# Designing a minibinder against a Flavobacteriaceae endonuclease

Target, an endonuclease from Flavobacteriaceae: MYYVYILYSASLNKYYVGHTENVDLRLDQHNTKFFKNSWTAHSDDWIIFHTILCESKTQALKIERHIKNMKSRKYYFNLVQYSDIELKLKEKYKD

Starting binder: DKKIKRQKKALINLIKLAKKYIDKLEASTDSKDREDYKIEVRFVLLAITKHKERYGNSNPEMKRLFKENSGYKKYDKYLKNQ

Folding the sequences together gives this model.
């Protein structure tokens, strides 16, 4: 099972978008600076803002790319508030 | 536990950021500035809500911390698109 995730850091006031098989492990990796060369290593207060369960890695990668390209806090907010957006993305990129 | 400690730090930072923007909003009279601060408040309040959904009942320390820091809830009106 693959997830697209959106993280938020209050100290940076920034969002990060990725994909993983294990959301809790990936969150811990960001917060413990496992990715020490990533700009996300500047913070240890990342929280899970949103997750999308995907049926395949390919679907997750396509949805992640779509969300990253939006580069919009308003879009991230709407993703959480309006489940139809998530459902349409999963259908659009359905295998 | 290191994970619980980070969950607590994340909540404290979220609440501080919400208070910062709420204070700025309440002190501002310029309509553009007020709209910008409302947007910041909405995003931080949603982030607090999401953090609570994930960890609010996961352990006694987080449950207590959300209860003790529930003052932000009086600003939940900003979560609605008004």
């Amino acid at each position: 099972m693959y997830y697209v995730y959106i993280l938020y850091s209050a100290s940076l006031n920034k969002y990060y978008v990725g994909h993983t098989e294990n959301v809790d492990l990936r969150l811990d990796q960001h917060n413990t600076k496992f990715f020490k060369n990533s700009w996300t290593a500047h913070s240890d207060d990342w929280i899970i803002f949103h997750t999308i369960l995907c049926e395949s890695k390919t679907q997750a990668l396509k949805i992640e790319r779509h969300i990253k390209n939006m580069k919009s806090r308003k879009y991230y907010f709407n993703l959480v508030q309006y489940s139809d957006i998530e459902l349409k993305l999963k259908e659009k990129y359905k295998d | 536990d290191k994970k619980i400690k980070r969950q607590k730090k994340a909540l404290i930072n979220l609440i501080k950021l919400a208070k910062k923007y709420i204070d700025k909003l309440e002190a501002s009279t310029d309509s553009k500035d007020r709209e910008d601060y409302k947007i910041e408040v909405r995003f931080v309040l949603l982030a607090i809500t999401k953090h609570k959904e994930r960890y609010g009942n996961s352990n006694p320390e987080m449950k207590r911390l959300f209860k003790e820091n529930s003052g932000y809830k009086k600003y939940d009106k900003y979560l609605k698109n008004q």

All structures here were computed, and every effect on binding was judged from those predictions rather than measured.

## The binder's two contact helices

The first step combined R6E, A10L and F43I, and the modelled interaction got much weaker. In helix 1, binder R6 had paired with target D28 and rested on N31; glutamate, carrying the aspartate's own charge, held neither. L10 still touched target D45, but binder K9 and N13 lost their links to target D44 and D45. In helix 2, isoleucine at 43 kept target R73 but traded K74 and F77 for Y8 and Y15. Any of these changes could have contributed.

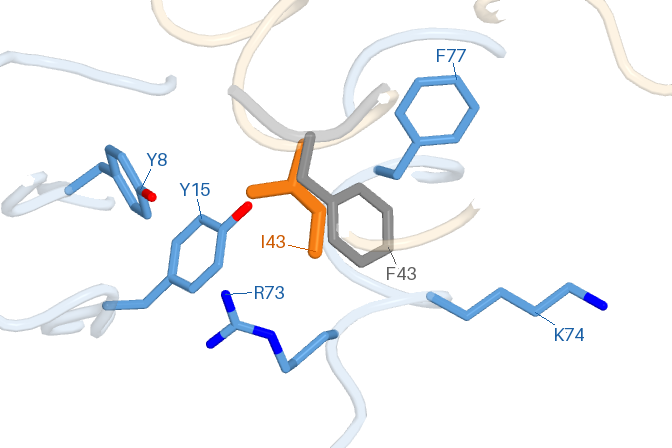
F43I with target Y8, Y15, R73, K74 and F77, showing the old side chain in gray, the new in orange and target residues in blue. Throughout, dashed lines are the polar contacts of just the one model drawn; a bond that most other predictions lack is treated as absent in the text.

N13P, L14Y and L17V together were expected to hurt badly. Binder L14 had packed against target Y8 and A10, and tyrosine reached further, hydrogen bonding to the backbone of target Y8, S9, A10 and D45. However, proline gave up binder N13's hydrogen bond to target D45, and V17 only grazed target A10. Proline also lacks the amide hydrogen a helix needs, which may have outweighed the tyrosine's gains.

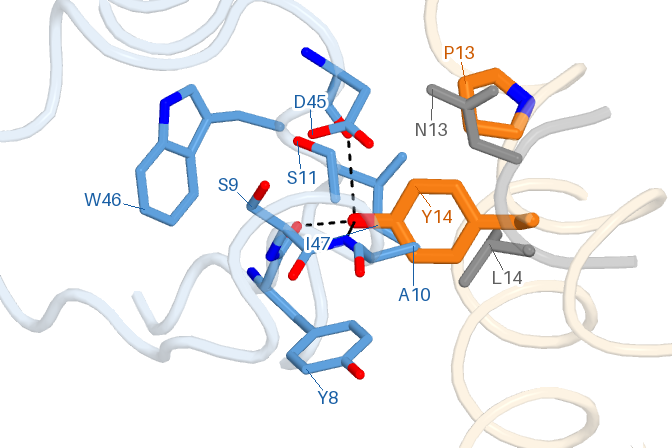
L14Y and N13P beside target Y8, S9, A10, S11, D45, W46 and I47.

With A10S, I39F and K50Q, the modelled interaction stayed about level, so the starting design remained the parent. Serine added a hydrogen bond to the backbone of target D45, and F39 spread across target R73, K74 and F77. Glutamine preserved the lysine's packing on target F49 and V80 while bonding to the F49 backbone. The extra contacts brought no evident benefit, but position 50 apparently could manage without a positive charge.

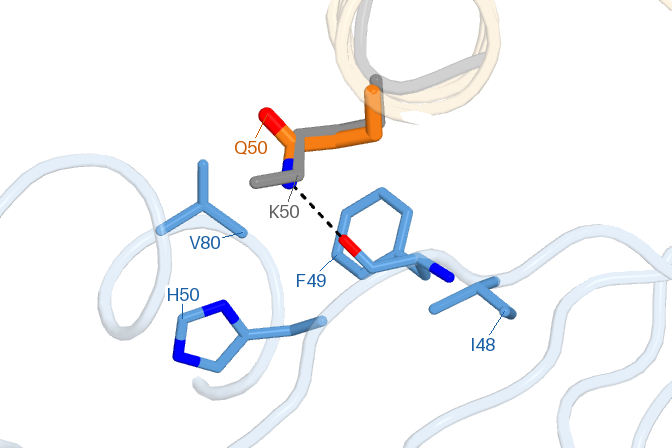
K50Q near target I48, F49, H50 and V80.

F43L with L46M was expected to make little difference and was not kept. Leucine at 43 left target K74 but stayed on R73 and F77, while methionine covered target F49, F77 and V80 just as L46 had. This largely nonpolar patch seemed to accept either pair of hydrophobic side chains.

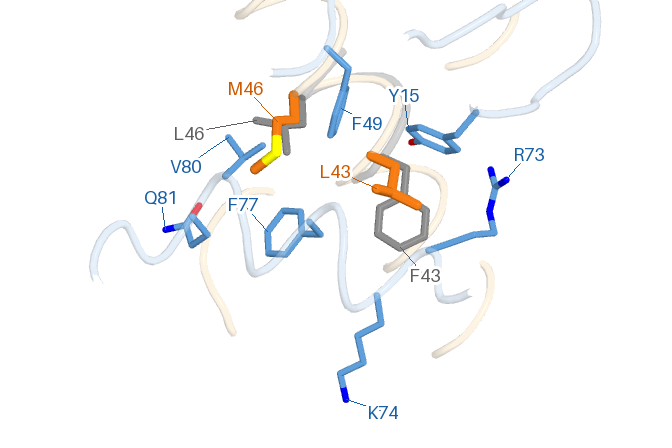
F43L and L46M against target Y15, F49, R73, K74, F77, V80 and Q81.

## Target D24 and the edges of the interface

The modelled interaction got stronger with Y21F, Y55R and L79V, and this design became the parent. Binder Y55 had only brushed target D24 and L27, whereas arginine formed a salt bridge with D24, already the partner of binder R54. F21, like the tyrosine before it, hardly touched target N13, although binder L17 now packed there. V79 lost a marginal contact with target F77 and Q81. The new charge pair was the likeliest explanation, though it was not tested alone.

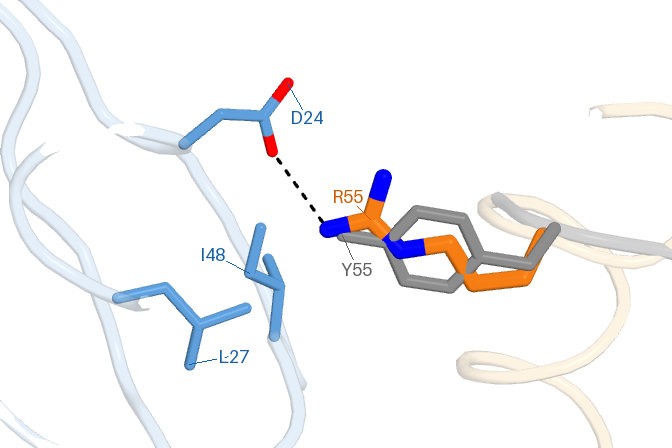
Y55R with target D24, L27 and I48.

Introducing I15F and R55E into that parent was expected to hurt. Binder position 15 had no stable contact with the target in either form. At 55, the salt bridge gave way to a carboxylate close to target D24, and repulsion between like charges probably accounted for the decline.

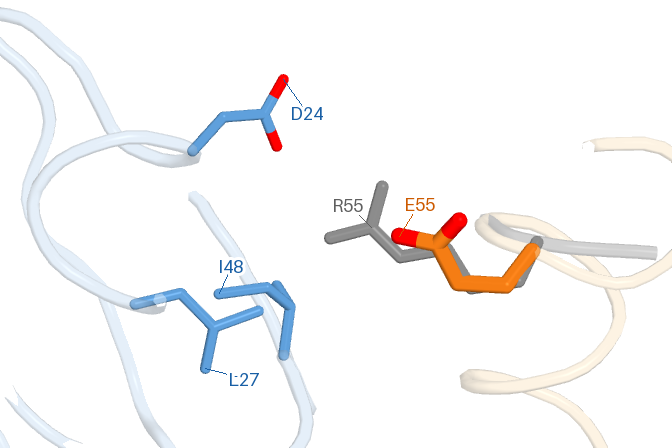
R55E next to target D24, L27 and I48.

I39L and R42Q strengthened the modelled interaction and were both carried into a new parent. The contacts did not readily explain why: neither side chain at 39 engaged the target steadily, and Q42 merely skimmed target F77, where arginine had packed. Binder F43 did regain a contact with target K74. Removing a positive charge near target R73 and K74 might have helped, but that was only an inference.

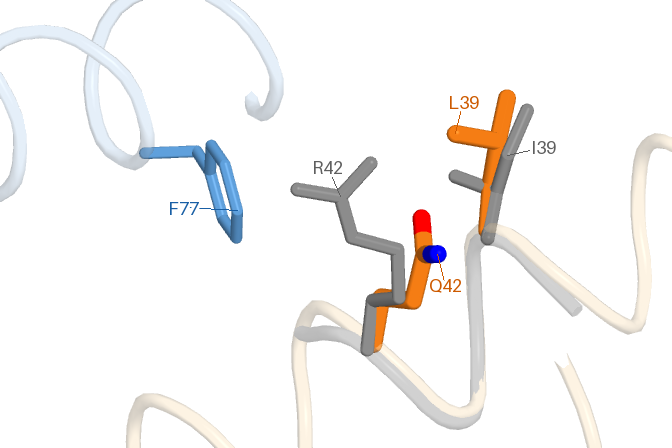
R42Q and I39L with target F77.

The modelled interaction weakened under K9R and R55Y. Arginine at 9 maintained the lysine's salt bridge to target D44. The restored tyrosine at 55, though, exchanged a salt bridge to target D24 for faint contact with D24 and L27. This suggested that a positive charge there was useful in itself, beyond simply avoiding repulsion.

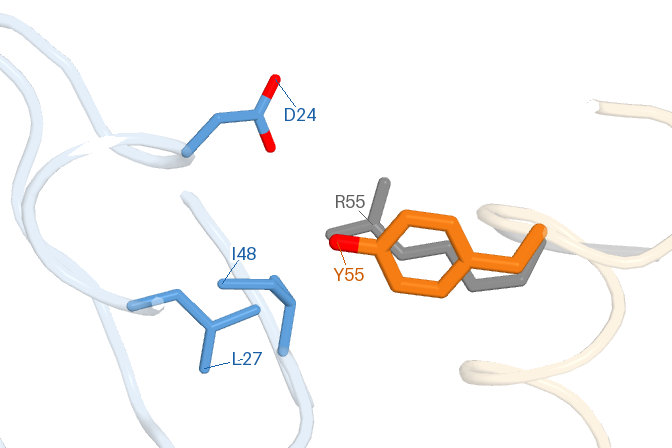
R55Y alongside target D24, L27 and I48.

## The target's F49 and F77 patch and its surroundings

Pairing L17F with F43Y was expected to hurt binding. Phenylalanine at 17 touched target N13 but no longer A10, and tyrosine at 43 kept target R73 and F77 while leaving K74. Binder K3 replaced R6 as the partner of target D28, and binder E40 lost a hydrogen bond to target N13. Leucine at 43 had also left K74 without evident cost, so the added hydroxyl or the disturbance in helix 1 seemed more plausible causes.

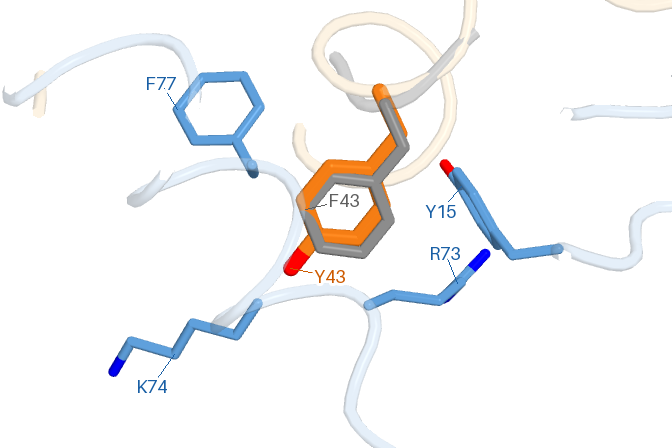
F43Y among target Y15, R73, K74 and F77.

K50T, R54K and R55F gave a weaker modelled interaction. Threonine still packed on target F49 and V80, and K54 retained both the salt bridge to target D24 and the contact with I48. The clearest change was at 55, where phenylalanine leaned on target L27 instead of pairing with D24. Nonpolar contact apparently did not make up for the charge, although the shorter neighbours may have shared the blame.

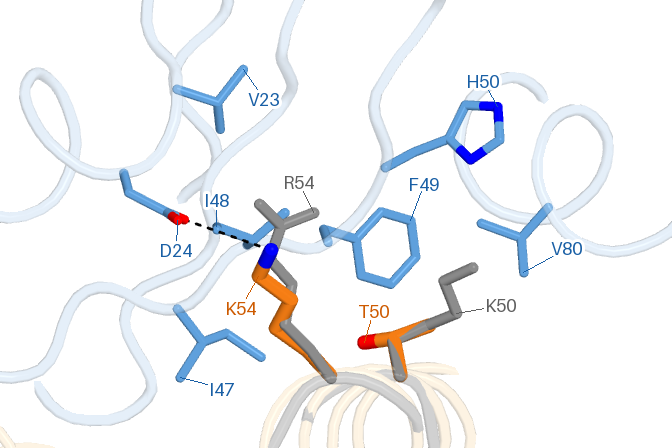
K50T and R54K with target V23, D24, I47, I48, F49, H50 and V80.

V41A, F43L and L46M were expected neither to help nor to hurt appreciably, and the parent stood. Position 41 stayed clear of the target. L43 swapped target K74 for Y76, M46 extended to target Q81, and binder L39 settled against target R73, K74 and F77. Meanwhile, binder R6 left target N31 and binder E40 left target N13. The patch seemed able to repack with little net effect.

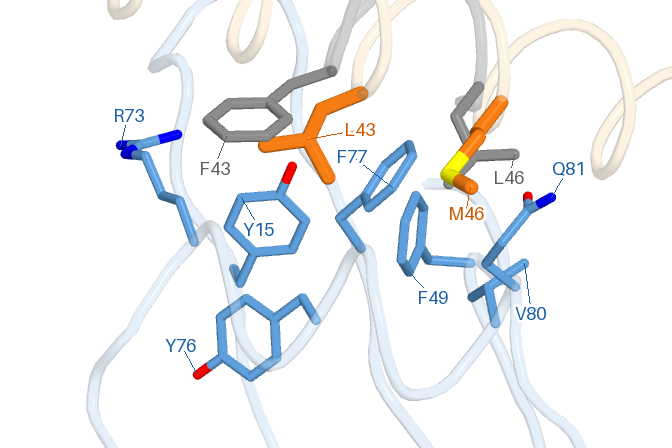
L46M and F43L amid target Y15, F49, R73, Y76, F77, V80 and Q81.

After L17T and L46M, the modelled interaction was essentially unchanged, and neither was adopted. Methionine again reproduced leucine's contacts with target F49, F77 and V80. Threonine replaced packing on target A10 and N13 with a hydrogen bond to the A10 backbone, while binder F21 took up the contact with target N13, perhaps compensating.

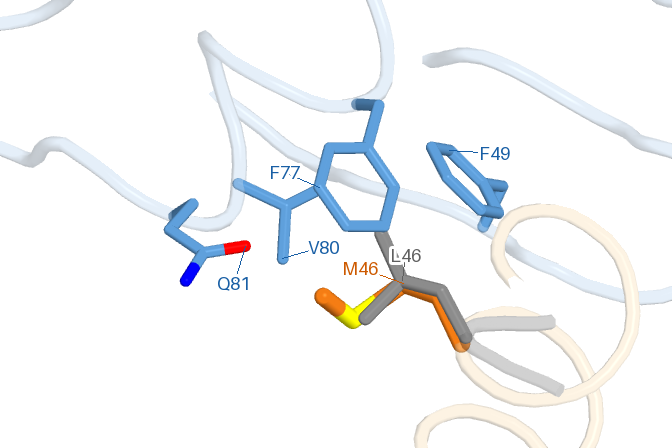
L46M facing target F49, F77, V80 and Q81.

A step combining L46I, K50E and R54Y weakened the modelled interaction sharply. The beta-branched I46 held target F49 and F77 but no longer reached V80. Glutamate at 50 retained the packing on target F49 and V80, with its charge reversed. Tyrosine at 54 lost both the salt bridge to target D24 and the contact with I48. That was the most conspicuous loss, but the three effects could not be separated.

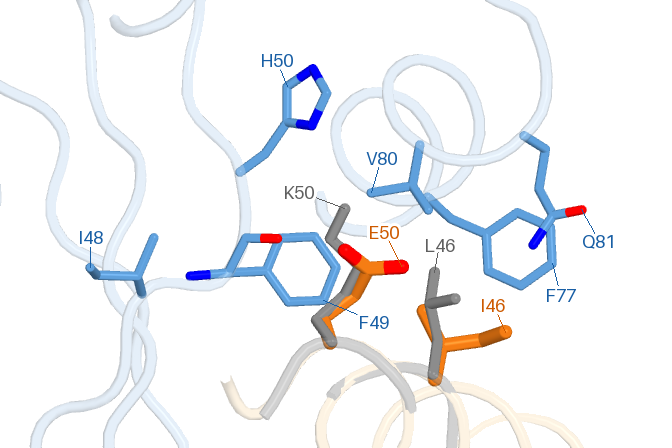
L46I and K50E near target I48, F49, H50, F77, V80 and Q81.

K50A and F66Y, too, were expected to hurt considerably. Position 66, in binder helix 3, made no steady target contact before or after. Alanine at 50 touched target F49 but fell short of V80, and binder R54 abandoned target D24 for a hydrogen bond to T51. A longer side chain at 50 may therefore have helped seat this end of helix 2, though an effect of Y66 on the binder's fold remained possible.

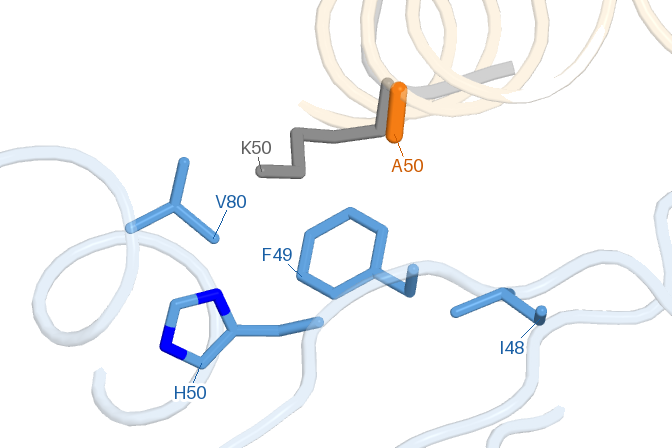
K50A with target I48, F49, H50 and V80.

## Target A10, N13 and the neighbouring aromatics

The modelled interaction held roughly steady with D1N and L17T, so the parent was retained. The binder's first residue stayed off the target. T17 once more bonded to the backbone of target A10 as binder F21 packed on target N13, supporting the idea that a small polar residue could stand in for leucine here.

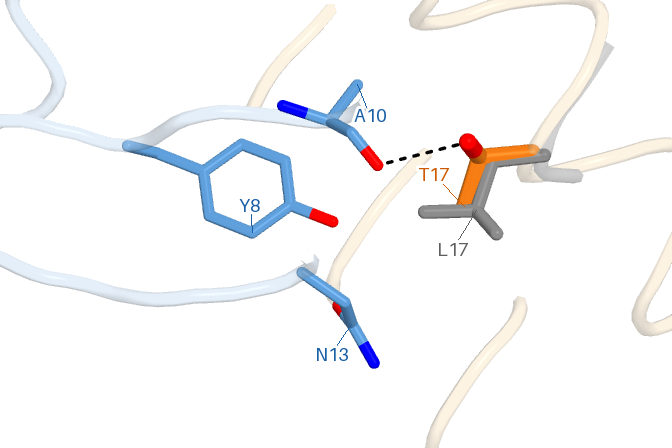
L17T beside target Y8, A10 and N13.

F21W together with F43Y made the modelled interaction weaker. Tryptophan lost even the slight contact F21 had made with target N13, and binder L17 and E40 also disengaged from that residue. Y43 again kept target R73 and F77 but not K74. Both designs containing Y43 had now declined, although each also carried a bulkier residue in helix 1.

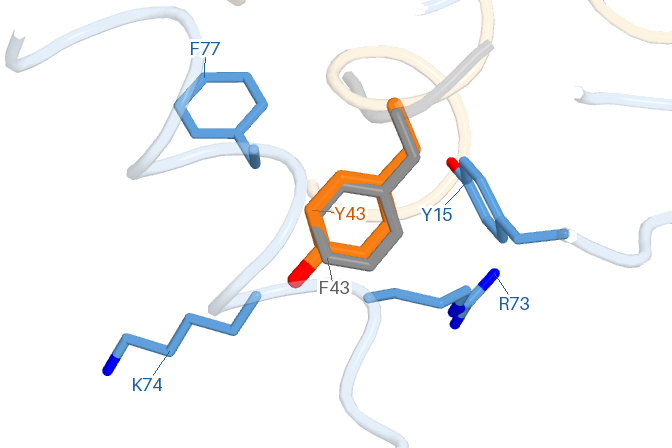
F43Y set against target Y15, R73, K74 and F77.

For L17P, F21Y and K50R, the expected harm was large. Arginine at 50 looked well placed, keeping target F49 and V80 and adding hydrogen bonds to the F49 backbone and to target H50. But P17 lost its hold on target A10 and N13, and Y21 made no stable contact. Since threonine had been tolerated at 17, distortion of helix 1 by proline seemed likelier than a strict need for leucine.

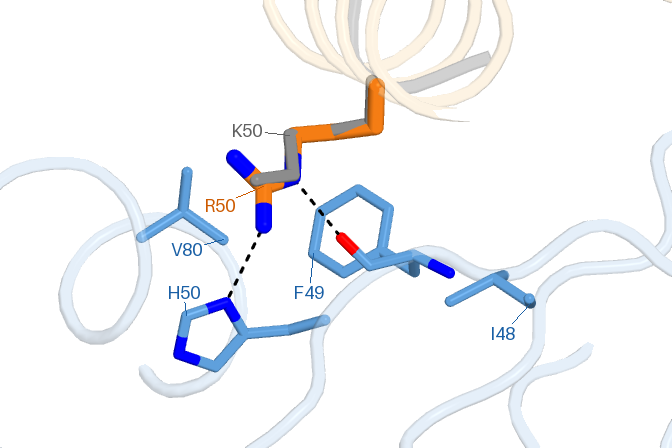
K50R near target I48, F49, H50 and V80.

The modelled interaction became far weaker with F21L, F43I and A47P. L21 was out of contact, and binder L17 and E40 lost target N13. Isoleucine at 43 again left target K74 and F77, resting on Y15 and R73. Proline kept the alanine's contacts with target Y8 and F49 and added target I47, but it probably strained helix 2 in the middle of the binding face.

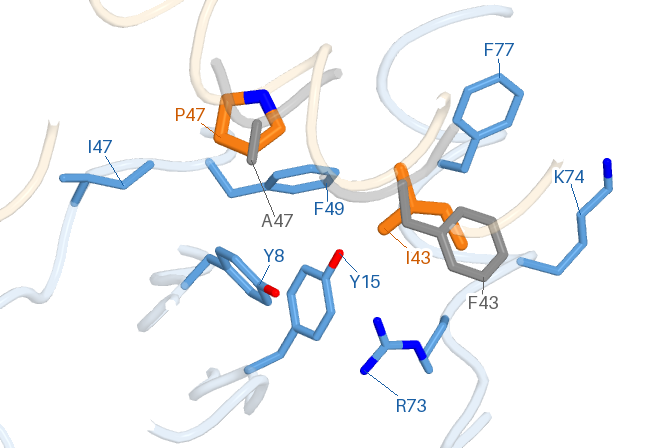
F43I and A47P with target Y8, Y15, I47, F49, R73, K74 and F77.

## What the target wants from a binder

The best design carried Y21F, I39L, R42Q, Y55R and L79V, and was predicted to bind more strongly than the start, with a confidently modelled interface.

Its sequence: DKKIKRQKKALINLIKLAKKFIDKLEASTDSKDREDYKLEVQFVLLAITKHKERRGNSNPEMKRLFKENSGYKKYDKYVKNQ

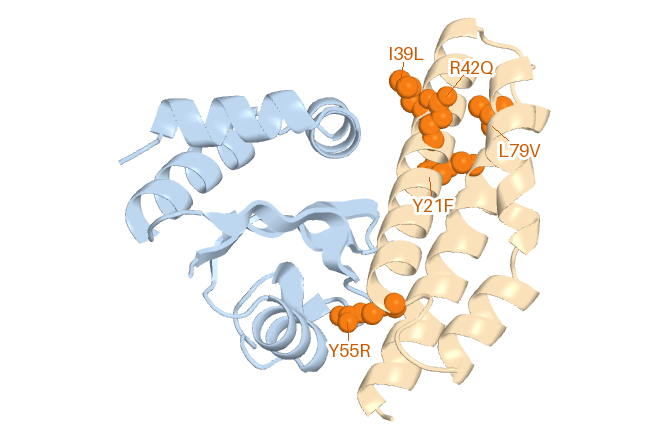
The whole final complex, with the target pale blue, the binder pale orange and side chains that differ from the start as orange spheres.

The predictions favored a hydrophobic centre on binder helix 2, facing target F49, F77 and V80. Phenylalanine or leucine suited position 43, leucine or methionine suited 46, and alanine was retained at 47. Position 50 did best with lysine or glutamine, long enough to lie across target F49 and V80.

Around that centre, they favored complementary charges. The best-supported choice was arginine at 55, joining R54 at target D24. The best design also paired binder R6 with target D28, K9 with target D44 and E40 with target R73. In helix 1, binder N13 hydrogen bonded to target D45, L14 packed on target Y8 and A10, and position 17 accepted leucine or threonine.

Because substitutions always came in groups, the warnings are tentative. The models argued against proline in either contact helix, acidic residues facing target D24 or D28, aromatics at 54 or 55, isoleucine or tyrosine at 43, and alanine at 50. Added contacts alone did not ensure stronger predicted binding.